Interviewer: The target is a bacterial DUF4402 domain-containing protein.

Target sequence: MKRKWAAITAGALLATLVASHGWAQEMVIQNNRGLSFGSFVAGSGGSVAVSPSGQRSAGGDVLLIRSGEGIAAEFTVTGDTQATYTIQLPGDDFVTLTGPGSDMFINAFTSAPSGAGGQLSAGGSQSLTVGGTLNVGIAQGPGDYAGTFSVIVNYN

Starting minibinder: MSEEEVVVKPKILIELTDEQREEVLEQLKEGNNNYGKFIRGLIEAYKESKGRENEELAKLIAYLAEKAGDFDPETKEEAEEIVKEYEQ

Designer: All structures and binding outcomes here are computed predictions, not experimental measurements.

Interviewer: What does p.Gln27Tyr/p.Leu57Val do to the binder?

Designer: Predicted binding is sharply reduced. In the parent sequence, Gln27 on helix 1 touches target Leu63 and hydrogen-bonds to the Leu64 backbone, while Leu57 on helix 3 meets target Pro142. The variant cannot be placed reliably, so the cause is unclear.

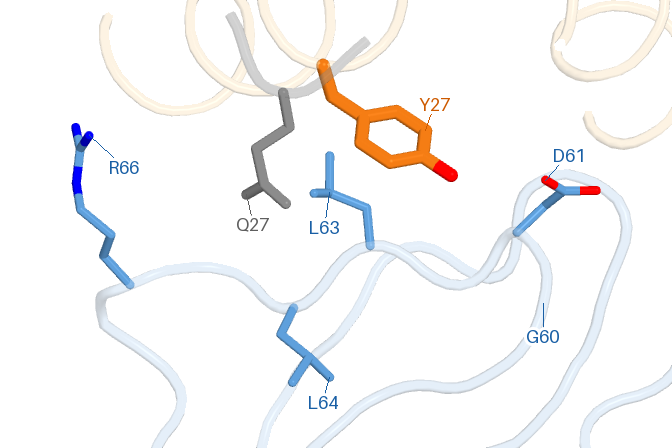
Binder p.Gln27Tyr near target Leu63 and Leu64, with the old side chain gray, the new orange and target residues blue. Dashes in these pictures mark polar contacts in a single prediction; the description keeps to bonds found in a majority of the models.

Interviewer: And p.Glu4Leu/p.Pro10Val, in the binder's strand?

Designer: Predicted binding is improved, and both edits are kept. Leu4 loses glutamate's hydrogen bond to target Asn31 but still contacts Ile29 and Phe75. Val10 retains target Leu97 and Leu134 and adds Phe37 and Phe40. Binder Val7 and Lys9 gain backbone bonds to target Leu35, perhaps because valine suits a strand better than proline.

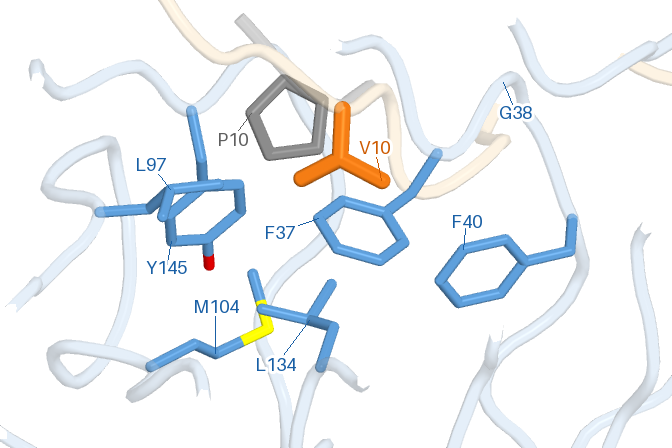
Binder p.Pro10Val among target Phe37, Phe40, Leu97 and Leu134.

Interviewer: What about p.Val6Ile/p.Leu42Ile?

Designer: The pair reduces predicted binding. Ile6 meets the same target residues as valine, Asn31, Phe75 and Phe149, and position 42 on helix 2 only grazes the target either way. Binder Ser2 loses a hydrogen bond to target Met27, but the contacts explain little.

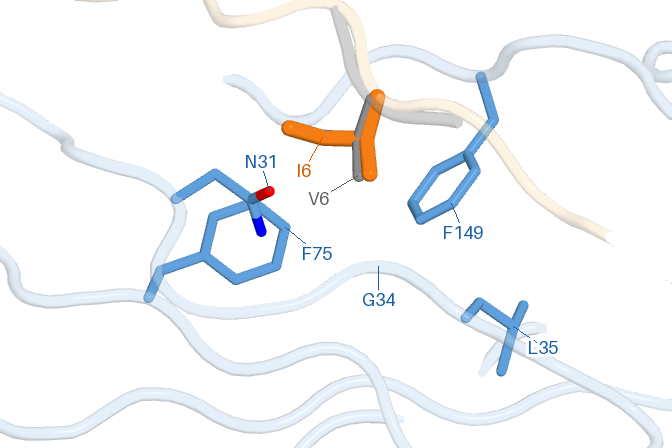
Binder p.Val6Ile beside target Asn31, Phe75 and Phe149.

Interviewer: How does p.Ile12His/p.Leu13Met fare?

Designer: It improves predicted binding and becomes the parent sequence. At the strand's end, His12 trades target Met104 and Tyr145 for Val41, Ala42 and Gly141, and hydrogen-bonds to the Gln140 backbone, which isoleucine's side chain cannot do. Met13 keeps target Ser39 but loses Ile65. The new bond may help, though the edits aren't separated.

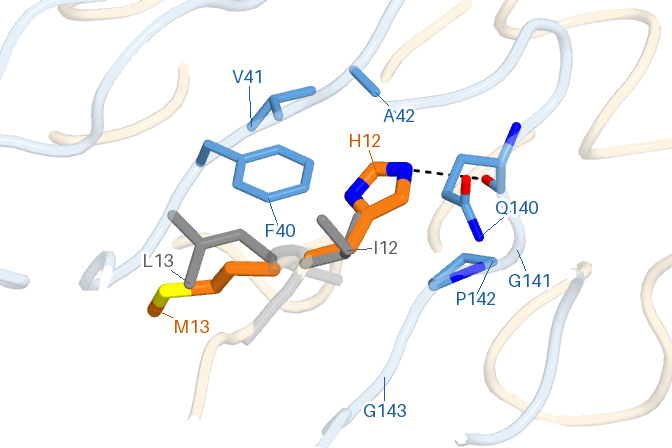
Binder p.Ile12His/p.Leu13Met near target Phe40, Ala42 and Gln140.

Interviewer: Next, p.Lys11Leu/p.Asn33Tyr/p.Leu57Ile?

Designer: Predicted binding is greatly reduced. In the parent sequence, strand residue Lys11 lies against target Ser39 and Asp144, loop residue Asn33 hydrogen-bonds to target Asp61, and Leu57 touches Pro142. Losing polar partners for those aspartates might matter, but there is no dependable pose to inspect.

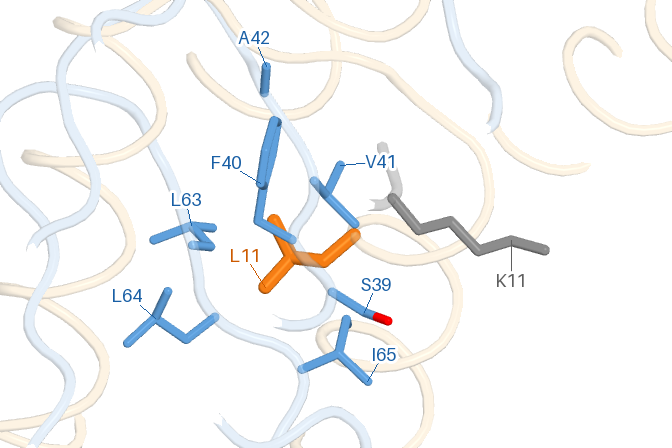
Binder p.Lys11Leu, laid onto the parent sequence's pose, near target Ser39 and Phe40.

Interviewer: What happens with p.Glu3Ala/p.Lys9Met?

Designer: There is a large reduction in predicted binding. Near the strand's start, Glu3 hydrogen-bonds to target Ser150 and rests against Ile152; the short alanine loses that bond and most of the packing. Met9 preserves the backbone bonds to target Leu35 and Phe37, so position 3 is the likelier cause.

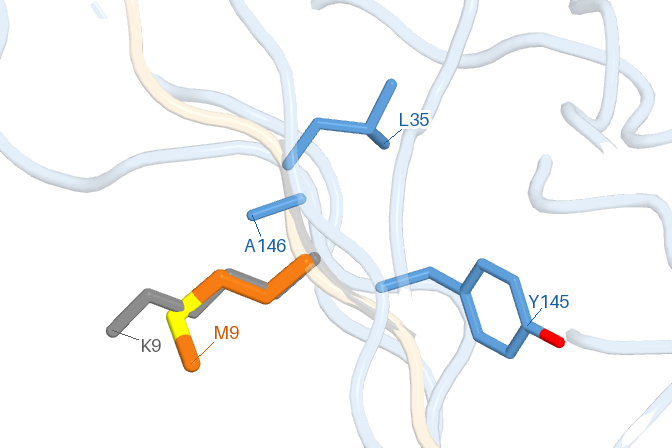
Binder p.Lys9Met near target Leu35, Tyr145 and Ala146.

Interviewer: And p.His12Leu/p.Met13Leu?

Designer: Predicted binding is strongly reduced. Leu13 regains target Ile65, but Leu12 loses Val41, Gly141 and the hydrogen bond to Gln140. This suggests that the target's loop prefers a polar partner for its backbone.

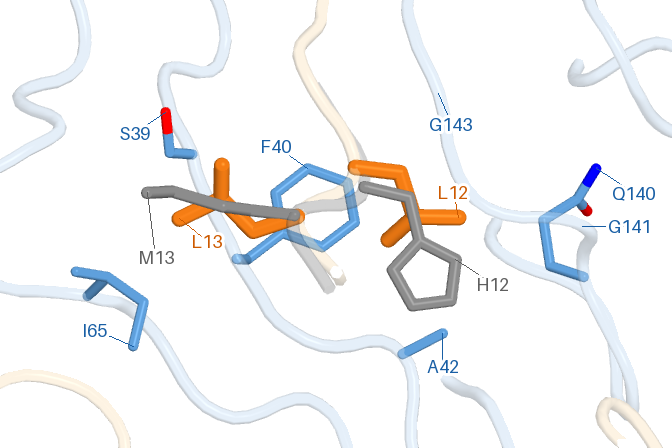
Binder p.His12Leu/p.Met13Leu near target Ser39, Ile65 and Gln140.

Interviewer: What comes of p.Val10Ala/p.Lys37Gln/p.Phe38Tyr?

Designer: Predicted binding is reduced. Ala10 no longer reaches target Phe37, Leu97 or Leu134. On helix 2, Gln37 replaces a salt bridge to target Asp61 with a neutral hydrogen bond, and Tyr38 loses target Val41 and Ala42. Any of these could contribute.

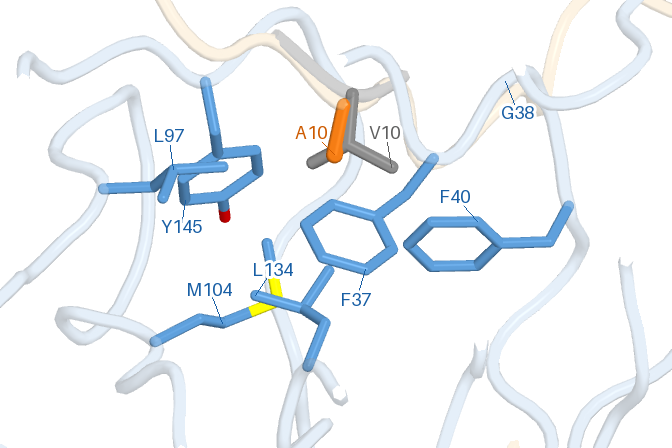
Binder p.Val10Ala among target Phe37, Phe40, Leu97 and Leu134.

Interviewer: How about p.Leu4Ser/p.Val24Phe?

Designer: These leave predicted binding much reduced. Ser4 keeps the backbone pairing with target Val151 but loses Gln30 and Asn31, plausibly being too small to cover that patch. On helix 1, Phe24 adds target Leu63 to Val41, though its bulk could also disturb the binder.

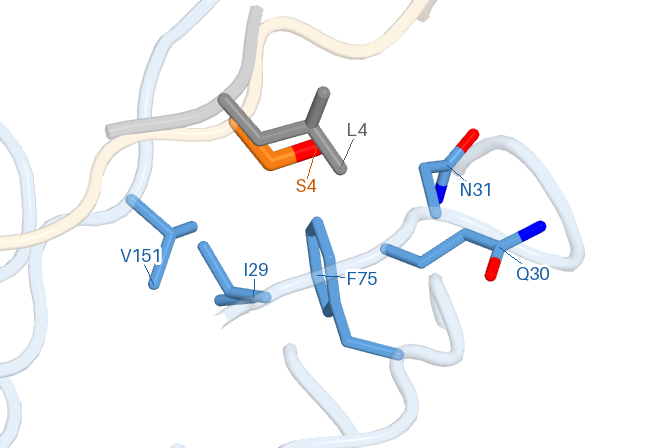
Binder p.Leu4Ser near target Ile29, Gln30, Asn31 and Phe75.

Interviewer: What does p.Glu3Ile/p.Leu42Gln give?

Designer: Predicted binding is reduced by a wide margin. Ile3 still touches target Ser150 and Ile152, but without glutamate's hydrogen bond. Gln42 gains a bond to the target's Ala42 backbone, yet replacing leucine with a polar residue may unsettle the binder's own packing.

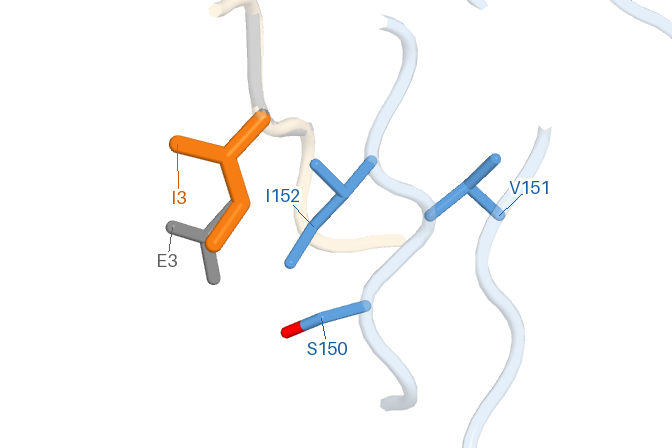
Binder p.Glu3Ile beside target Ser150 and Ile152.

Interviewer: And p.Glu3Leu/p.Leu28Ser?

Designer: Predicted binding is heavily reduced. Ser28 on helix 1 nearly loses leucine's contact with target Leu63, and Leu3 packs without bonding to target Ser150. Alanine, isoleucine and leucine all forfeit that bond, suggesting it matters, although each comes with another edit.

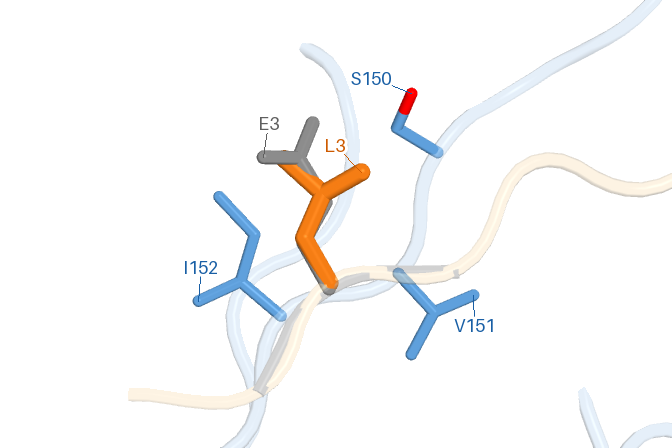
Binder p.Glu3Leu beside target Ser150 and Ile152.

Interviewer: What about p.Gln27Ser/p.Glu53Asp/p.Leu57Tyr?

Designer: Together they improve predicted binding and join the parent sequence. Ser27 keeps target Leu63 but gives up the bond to Leu64. On helix 3, Asp53 and Tyr57 touch target Pro142 as their predecessors do, and aromatic rings often sit well against proline. Binder His12 gains hydrogen bonds to the backbone of target Ala42 and Gly141. Better seating there is plausible, but no single edit can take credit.

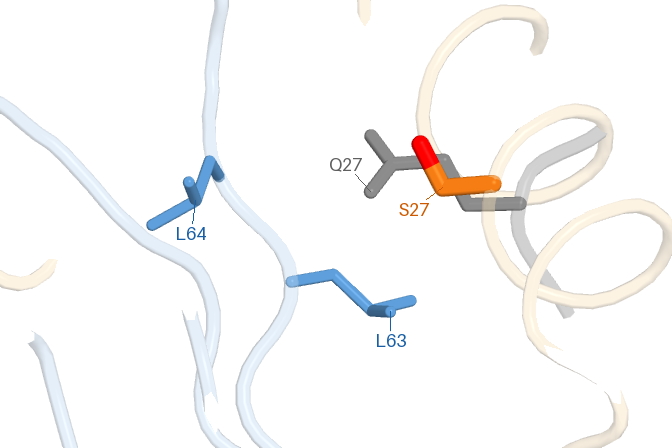
Binder p.Gln27Ser near target Leu63 and Leu64.

Interviewer: How does p.Val10Pro/p.His12Leu turn out?

Designer: Predicted binding is markedly reduced. Pro10 loses target Phe37 and Phe40, and the backbone bonds from binder Val7 and Lys9 to target Leu35 disappear, reversing the earlier gain. Leu12 cannot make histidine's side-chain hydrogen bonds. Both losses probably count.

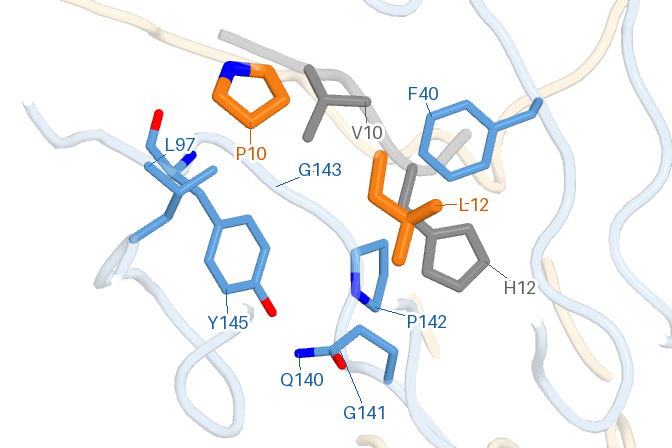
Binder p.Val10Pro/p.His12Leu near target Phe40, Leu97, Gln140 and Tyr145.

Interviewer: And p.Asn33His/p.Glu48Val?

Designer: Predicted binding is essentially unchanged, so the parent sequence stays. Asn33 by now has no stable target contact, whereas His33 bonds to target Asp61 and touches Leu63. Val48 on helix 2 loses glutamate's faint contact with target Ala139. These changes may be too peripheral to matter, or may cancel.

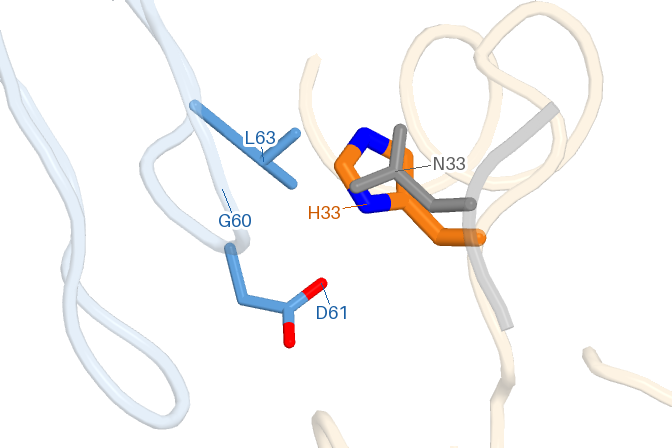
Binder p.Asn33His near target Asp61 and Leu63.

Interviewer: What does p.Leu42Thr/p.Leu60Ile do?

Designer: It reduces predicted binding substantially. Both leucines only brush the target around Val41; Thr42 grazes just Gly43, and Ile60 on helix 3 makes no lasting contact. Such small changes hardly explain the result. These leucines may instead support the binder's helices, where beta-branched replacements are less comfortable.

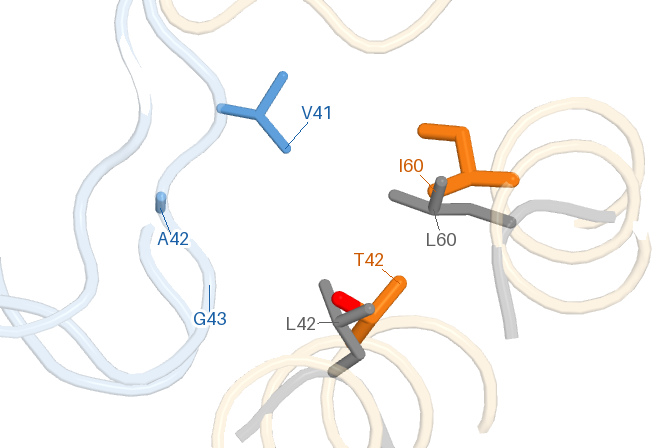
Binder p.Leu42Thr/p.Leu60Ile near target Val41, Ala42 and Gly43.

Interviewer: Which design is best overall?

Designer: The one carrying p.Glu4Leu/p.Pro10Val/p.Ile12His/p.Leu13Met/p.Gln27Ser/p.Glu53Asp/p.Leu57Tyr. Its predicted binding is greatly improved over the start, with a confidently modelled interface.

Final sequence: MSELEVVVKVKHMIELTDEQREEVLESLKEGNNNYGKFIRGLIEAYKESKGRDNEEYAKLIAYLAEKAGDFDPETKEEAEEIVKEYEQ

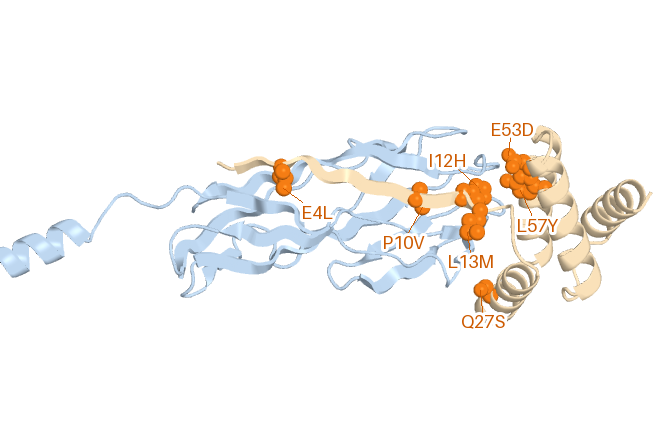
The final complex, with the target pale blue, the binder pale orange and side chains that differ from the start as orange spheres.

Interviewer: What does this target want from a binder?

Designer: The predictions favor a strand whose backbone pairs with target Gly143 to Val153 on one side and Leu35 to Phe40 on the other. Its nonpolar side chains carry the packing: Leu4 against target Ile29 and Phe75, Val6 against Phe149, Val8 against Leu35 and Ile106, and Val10 among Phe37, Phe40, Leu97 and Leu134. Polar partners are favored at binder positions 3 and 12: glutamate for target Ser150, and histidine for the backbone around Gln140.

From the helices, binder Val24, Leu28 and Phe38 cover target Leu63, and Tyr57 meets Pro142. Binder Glu23 and Glu26 pair with target Arg66, and binder Lys37 with Asp61.

The predictions disfavor proline or alanine at binder position 10, serine at 4 or 28, nonpolar residues at 3, leucine at 12, and replacing Leu42. Every step combines edits, so these preferences remain inferences.